Biochemist: The target is a conserved phage C-terminal domain-containing protein from Lactobacillus helveticus, possibly just one domain of it.

Target: AYNGFNLDYQVDQLHKMLNSKTGKHYPITNQRPLIEQRLKEGFTLYDFEKAIDYLIQHQQEISLNDLIVHLPDYLNKINSN

Starting antibody Fv: VH: QVQLVQSGAEVKKPGSSVKVSCKASGGTLNDFLLSWVRQAPGQGLEWMGWIGPKYGLTNYAQKFQGRVIITADESSNTAYMELNSLKSEDTAVYYCAKGIGYDYFRPKGSDEEVEDIWGQGTMVTVSS VL: DIVLTQTPLSLPVSLGDQASISCRSSQSLVDYGGNTFLHWYLQKPGQSPKLLIYKVSNRASGVPDRFSGSGSGTDFTLKISRVEAEDLGVYFCSQLDYSYTLTFGAGTKLELK

Computed backbone of the complex, before any changes:
């Protein structure tokens, strides 16, 4: 049924975005439910993009689990600056 | 077939608020994303925001952030748009619509038979 | 926010003419999935808008094949091969980005000469 969000498409887009920006091939299967939960909470692909860009600017490597778990913290830091 | 029926025209004074309803039939409101779009007389379309009732999510256009509240009542299968601190510039026809912004919000593999559904519009006139 | 610029704002035609309407975005609309969520709507006088074309080039249900959409990146075009009276009205392009915000172009009025 149509539910207002295409979660599969959004997770696949995040995966492609992350791989494209980092030049890596992140395994994502185990993290899909966590990503979906963030999207259901109202975080957008753009929120993830901001966090990824922030991490690239300030860190050499992105942990996917850390990105997802601490997404609100990264966004808060971005908005404070 | 989903149908969206809106509340009737309203005349309001500046500084007041308006709350327009949008009742869905032929489908369950929680199952789709609903947008609010307005059109001032002789002008173009202006997106105000959307609600995805299933997850309790809303998103508002920057212009209306802080003045607009979009809600849904599952028991009455009705969505509402409330616009506060009305000005004469808010005089417009207000539409609710299903399916605009299609494809970011459509289930995977179901994009072949695409159709939007719009309410009939609600004229809101703001005058002193 | 993404800005969509439509040209022309008014397009006088005779019935049977070919018509072409442009929509240009302030930034590329291609997402990471390779999709472009650029859509076209027609609003006939006194009516609600109605979807014509979605994702650049796909006709919505019931839309005649005289309507076609094309383009990529920042430049998009709606063409009508033979204008009929029922095609008159205002055409809007729109887009939805991955911040879940939606914008419309200012509209192009297709009207008789």
């Amino acid at each position: 049924a149509y539910n207002g969000f295409n979660l599969d498409y959004q997770v696949d887009q995040l995966h492609k975005m992350l791989n494209s920006k980092t030049g890596k091939h992140y395994p994502i299967t185990n993290q899909r439910p966590l990503i979906e939960q963030r999207l259901k909470e109202g975080f957008t692909l753009y929120d993830f993009e901001k966090a990824i860009d922030y991490l690239i600017q300030h860190q050499q490597e992105i942990s996917l689990n850390d990105l997802i778990v601490h997404l609100p913290d990264y966004l808060n830091k971005i908005n404070s600056n | 077939q989903v149908q969206l029926v809106q509340s009737g025209a309203e005349v309001k004074k500046p500084g007041s608020s308006v709350k327009v309803s949008c009742k869905a039939s032929g489908g369950t409101l929680n199952d789709f994303l609903l947008s609010w779009v307005r059109q001032a007389p002789g002008q173009g379309l202006e997106w105000m925001g959307w609600i995805g009732p299933k997850y309790g999510l809303t998103n508002y256009a920057q212009k209306f952030q802080g003045r607009v509240i979009i809600t849904a009542d599952e028991s009455s299968n009705t969505a509402y748009m409330e616009l506060n601190s009305l000005k004469s510039e808010d005089t417009a026809v207000y539409y609710c619509a299903k399916g605009i912004g299609y494809d970011y919000f459509r289930p995977k593999g179901s994009d072949e038979e695409v159709e939007d559904i719009w309410g009939q519009g609600t004229m809101v006139t703001v005058s002193s | 926010d993404i800005v969509l610029t439509q040209t022309p704002l008014s397009l006088p035609v005779s019935l049977g003419d070919q018509a072409s309407i442009s929509c240009r975005s302030s930034q590329s609309l291609v997402d990471y999935g390779g999709n472009t969520f650029l859509h076209w709507y027609l609003q006939k006088p006194g009516q609600s808008p109605k979807l014509l074309i979605y994702k650049v080039s796909n006709r919505a249900s019931g839309v005649p094949d005289r309507f076609s959409g094309s383009g990529s990146g920042t430049d998009f075009t709606l063409k009508i091969s033979r204008v009929e009276a029922e095609d008159l009205g205002v055409y809007f392009c729109s887009q939805l980005d991955y911040s879940y915000t939606l914008t419309f172009g200012a509209g192009t009025k297709l009207e008789l000469k």

Where is the site?

Structural biologist: It spans a loop at Y2 to F5, the helix that follows, and a helical patch from E36 to E49. Every structure and binding outcome here is predicted, not measured. Binder residues carry HC or LC, for heavy or light chain, and unprefixed residues are the target's. Numbering is sequential along each chain.

Biochemist: The first design has HC L33D and HC L57W. HC L33 rests on G4, and HC L57 on F5, K40 and G42. Do the edits favour binding or disfavour it?

Structural biologist: They are predicted to favour it, making this the best design so far. The pose shifts: HC D33 grazes F5 and N6, HC W57 meets L7 and K40, and HC F105 gains D8 and Y9. The new seating may explain the gain, but neither edit can be credited alone.

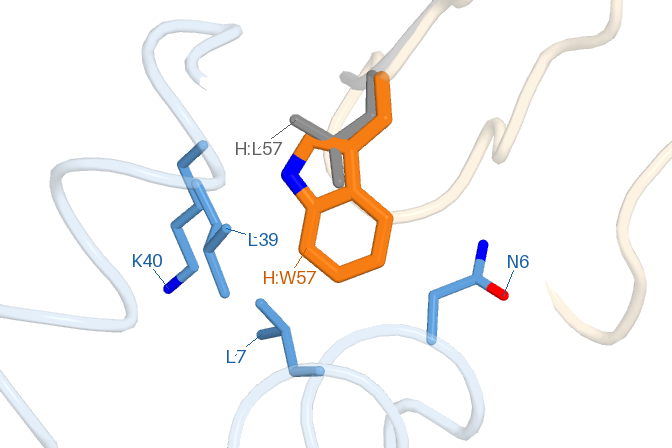
HC L57W near N6, L7, L39 and K40, with the old side chain gray, the new orange and target residues blue. Here and below, any dashes link polar atoms that lie close in one sampled model; the text follows the consensus of the predictions, so the two can differ.

Biochemist: Next come LC G33Q and LC Y100R. The glycine skims Q13 and K16; the tyrosine lies against F5, N6, Y9 and Q10. True or false: this design binds less tightly than the best so far.

Structural biologist: True, far less tightly in the prediction. No reliable pose emerges. Arginine may be a poor substitute for a ring among aromatic neighbours, and glutamine may crowd the helix.

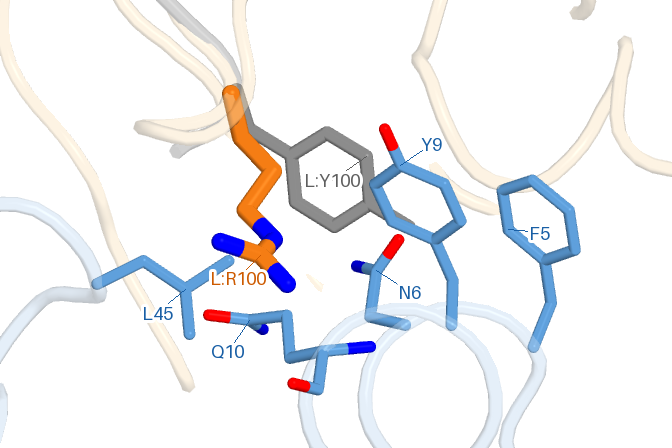
LC Y100R overlaid on the earlier pose, near F5, N6, Y9 and Q10.

Biochemist: LC D31 hydrogen-bonds to Y9 and touches Q13. LC Y98 contacts Y9, Q13, M17, L45 and Y46, and bonds to E49. Do LC D31L and LC Y98Q reduce affinity?

Structural biologist: Yes, computed affinity drops sharply, with no convincing placement. Leucine cannot accept the hydrogen bond, and glutamine probably covers the greasy patch around M17 and L45 poorly.

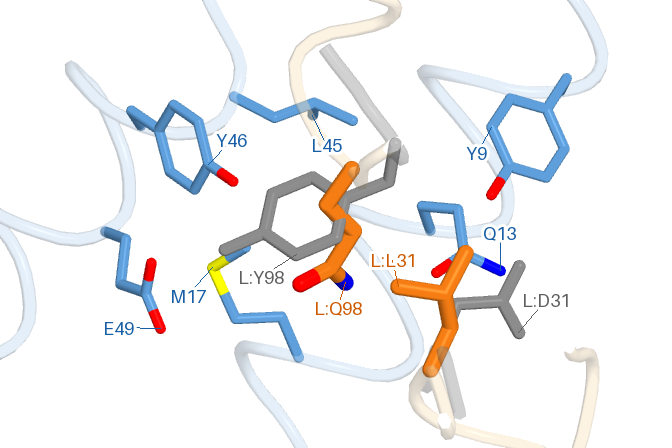
LC Y98Q and LC D31L overlaid on the earlier pose, near Y9, M17, L45 and E49.

Biochemist: HC Y102 only brushes F5. LC Y32 lies along K16, M17 and S20, with a backbone hydrogen bond to Q13 and another bond to E49. How do HC Y102F and LC Y32R change affinity?

Structural biologist: They probably lower it greatly, leaving the modelled pose uncertain. I suspect the arginine, which removes a ring and brings positive charge near K16, though it isn't tested alone.

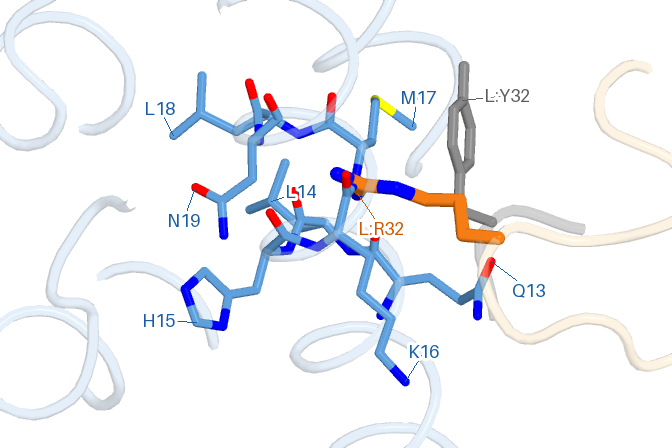
LC Y32R overlaid on the earlier pose, near Q13, K16 and M17.

Biochemist: LC D97 hydrogen-bonds to Y46, while LC S99 touches Y46 and bonds to the L45 backbone. Will LC D97E and LC S99K let the binder engage more strongly?

Structural biologist: No, it is expected to engage much less strongly, and no pose is dependable. Both replacements are longer, so they may overshoot bonds suited to short side chains.

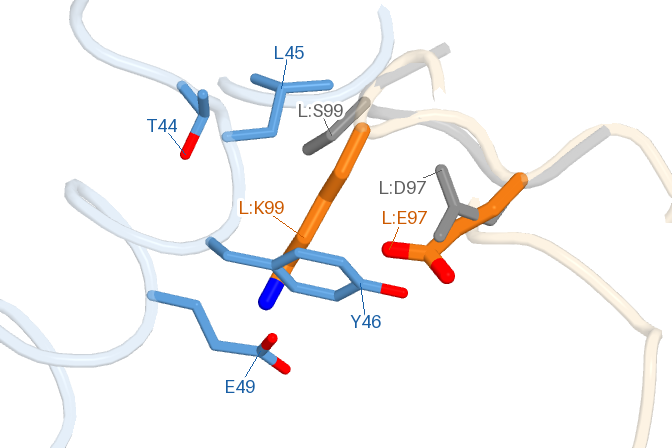
LC S99K and LC D97E overlaid on the earlier pose, near L45 and Y46.

Biochemist: Consider HC Y102L with LC Y100N, replacing the light touch on F5 and the ring against F5, N6, Y9 and Q10. Is binding favoured or disfavoured?

Structural biologist: Disfavoured, by the prediction. HC L102 makes no lasting contact, and LC N100 hardly reaches Q10 and T44. Asparagine seems too small to fill the tyrosine's place, and new contacts elsewhere don't compensate.

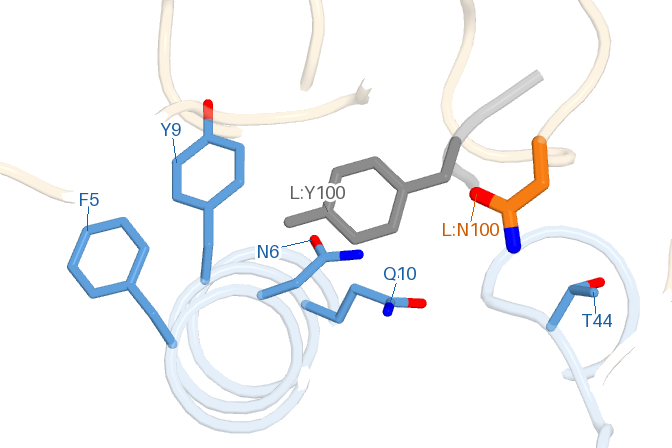
LC Y100N near F5, N6, Y9, Q10 and T44.

Biochemist: HC Y102W and LC Y98W enlarge the ring grazing F5 and the one spanning Y9 to E49. True or false: this design binds less tightly.

Structural biologist: False; predicted binding is roughly equal, so the edits aren't kept. HC W102 now packs against F5. LC W98 retains M17, L45 and Y46 and touches E49, but both light-chain hydrogen bonds to E49 go. Aromatic coverage may matter more here than those bonds.

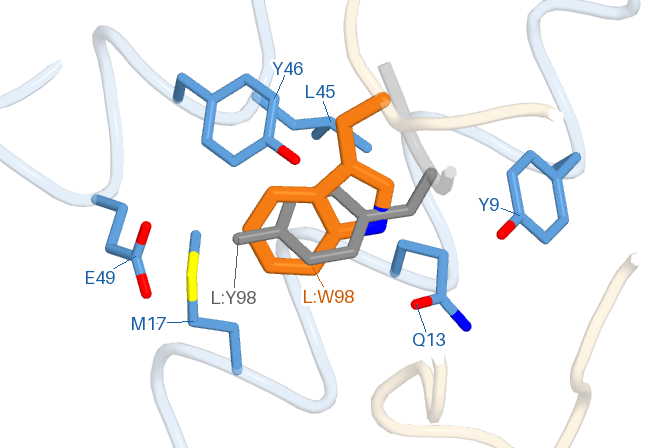
LC Y98W near M17, L45, Y46 and E49.

Biochemist: LC Y32Q and LC G33E alter the tyrosine holding Q13, K16, M17, S20 and E49, and the glycine skimming the helix. Do they reduce affinity?

Structural biologist: Yes, steeply in the model, which finds no trustworthy pose. Glutamine likely cannot replace the ring's flat surface against M17, and there may be little room beyond a glycine next door.

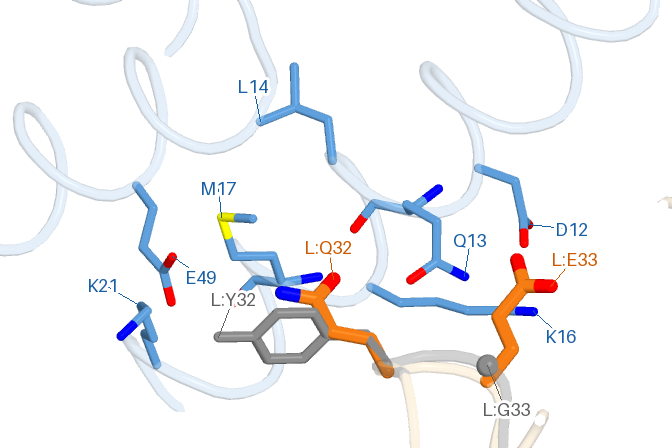
LC Y32Q and LC G33E overlaid on the earlier pose, near Q13, K16 and M17.

Biochemist: HC W57 touches L7 and K40, and HC G99 has no consistent contact. How do HC W57L and HC G99P change affinity?

Structural biologist: They probably raise it, so this predicted complex becomes the best design so far, still carrying HC L33D. The restored leucine sits against L7, L39 and K40, and HC Y55 gains a backbone hydrogen bond with K40. The proline stays off the target but might stiffen its loop. Either edit could be responsible.

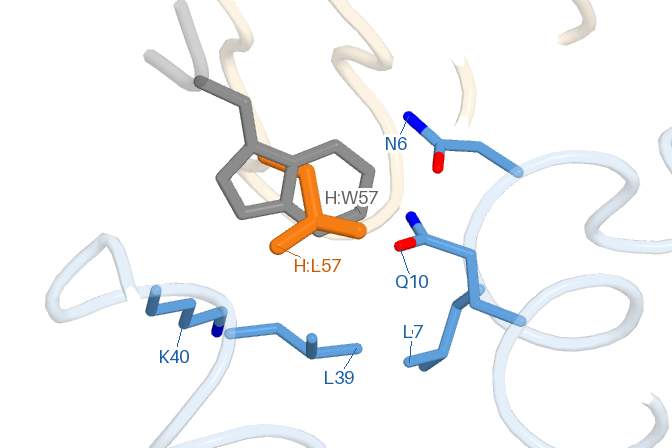
HC W57L near L7, L39 and K40.

Biochemist: HC F32 just reaches Y2; HC Y55 touches G4 and L7 and has that K40 bond. Will HC F32E and HC Y55F strengthen engagement?

Structural biologist: No, it is modelled as about equally strong, and the best design so far stands. Neither new residue holds a contact, so the contacts don't explain why nothing is lost overall.

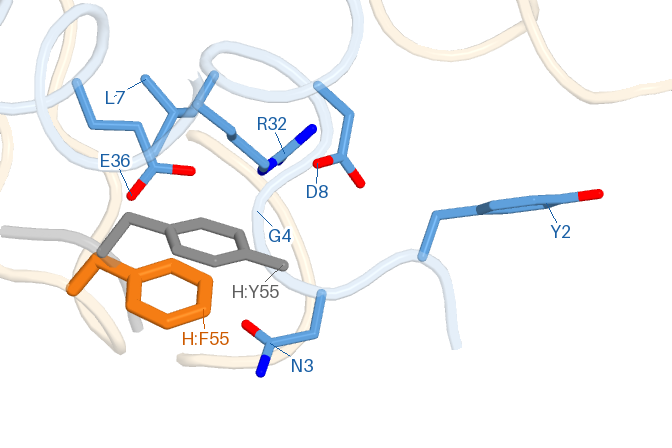
HC Y55F near G4, L7 and E36.

Biochemist: HC Y104 lies on F5 and Y9 and hydrogen-bonds to D12. HC F105 lies on F5, D8 and Y9. Do HC Y104F and HC F105L favour binding?

Structural biologist: They strongly disfavour it in the prediction, with the pose unresolved. One removes a hydroxyl and the other a ring, which may undo both the D12 bond and the aromatic packing.

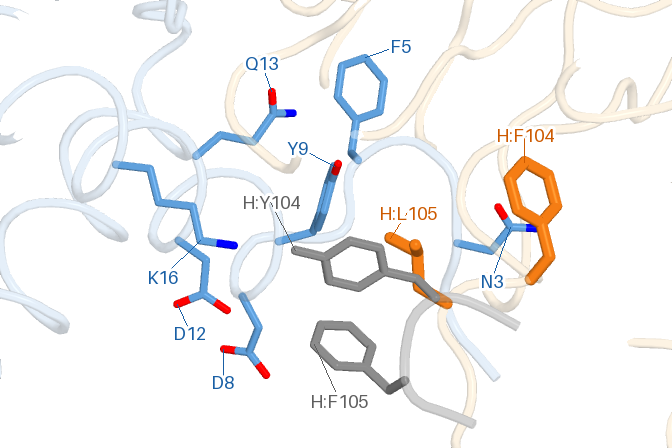
HC F105L and HC Y104F near F5, D8, Y9 and D12.

Biochemist: LC S99I and LC Y100D replace the serine bonded to the L45 backbone and the ring on F5, N6 and Q10. True or false: binding is less tight.

Structural biologist: True, computed binding is far weaker, without a credible pose. Isoleucine has no hydroxyl for that bond, and aspartate probably brings charge where a ring fits better.

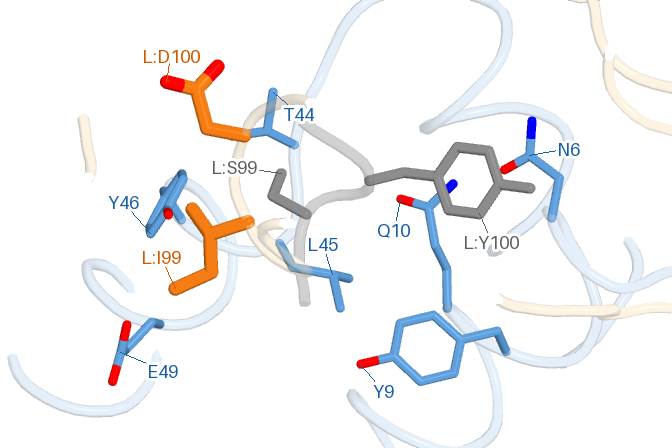
LC S99I and LC Y100D overlaid on the earlier pose, near Q10, L45 and Y46.

Biochemist: What about HC Y104G with LC Y32R? The former tyrosine contacts F5, Y9 and D12, the latter Q13, K16, M17 and E49. Is affinity reduced?

Structural biologist: Yes, heavily, as predicted, and the binder finds no settled position. Both rings flanking the helix disappear, plausibly costing much of the packing, though their shares can't be separated.

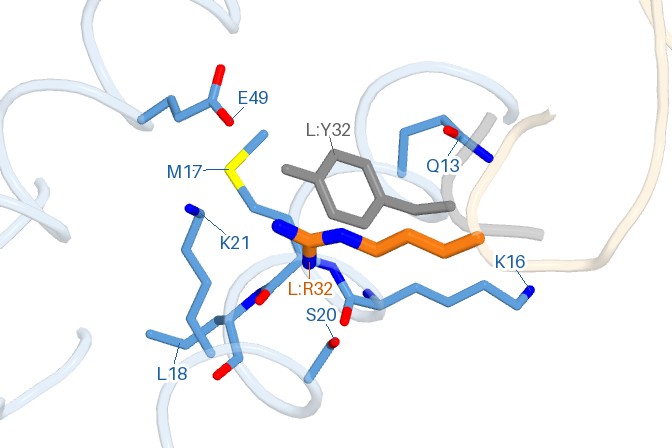
LC Y32R overlaid on the earlier pose, near K16, M17 and E49.

Biochemist: HC L57 meets L7, L39 and K40, and LC Y100 meets F5, N6 and Q10. How do HC L57V and LC Y100E change affinity?

Structural biologist: Expect it to fall a long way. The shorter valine keeps only K40, and HC Y55 loses its bond there. Glutamate touches F5 and hydrogen-bonds to Q10, but that apparently cannot make up for the lost hydrophobic packing.

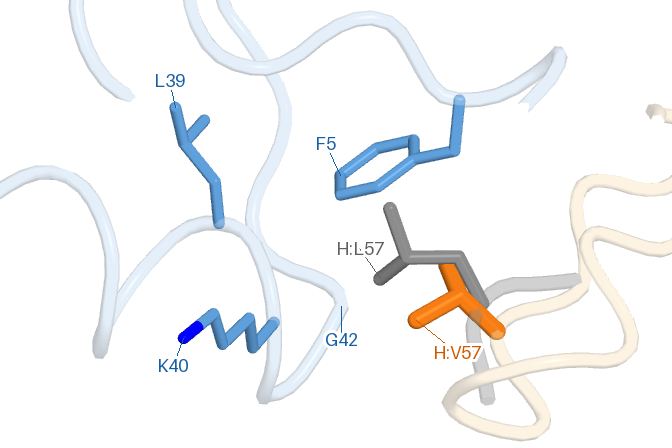
HC L57V near F5, L39, K40 and G42.

Biochemist: HC Y55 touches G4 and L7 and bonds with K40, while HC G109 makes no regular contact. Will HC Y55H and HC G109L let the binder engage more strongly?

Structural biologist: Yes, more strongly in the prediction, and both are kept. Histidine preserves the L7 contact and K40 backbone bond, and HC N59 gains a hydrogen bond to N6. The leucine has no stable target contact. A small reseating may help, but the contacts don't show which edit matters.

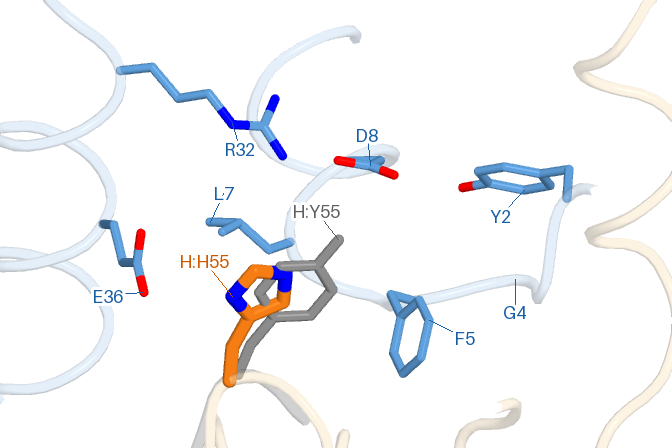
HC Y55H near G4, L7 and E36.

Biochemist: Which design is best overall?

Structural biologist: That one, with HC L33D, Y55H, G99P and G109L and an unchanged light chain. Its modelled interface is confident, and its predicted binding is far better than at the start.

Final sequence: VH: QVQLVQSGAEVKKPGSSVKVSCKASGGTLNDFDLSWVRQAPGQGLEWMGWIGPKHGLTNYAQKFQGRVIITADESSNTAYMELNSLKSEDTAVYYCAKPIGYDYFRPKLSDEEVEDIWGQGTMVTVSS VL: DIVLTQTPLSLPVSLGDQASISCRSSQSLVDYGGNTFLHWYLQKPGQSPKLLIYKVSNRASGVPDRFSGSGSGTDFTLKISRVEAEDLGVYFCSQLDYSYTLTFGAGTKLELK

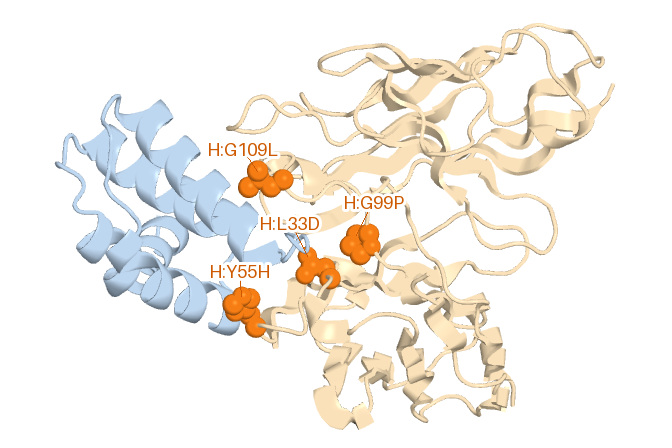
The final complex, with the target pale blue, the binder pale orange and side chains differing from the start as orange spheres.

Biochemist: So what does this target want?

Structural biologist: The predictions favour aromatic rings at LC 32 against K16 and M17, LC 98 against M17, L45 and Y46, and LC 100 against N6, Y9 and Q10. Tryptophan appears tolerated at LC 98. They also favour keeping HC Y104 and HC F105, and short hydrogen-bonding residues at LC D31, LC D97 and LC S99, facing Y9, Y46 and the L45 backbone.

The best design adds aspartate at HC 33 for the N6 backbone, with histidine at HC 55 and leucine at HC 57 beside L7 and K40. Avoid trading the light-chain rings for charged or amide side chains, or enlarging LC G33 or LC S99. Because the edits came in pairs, each preference remains an inference.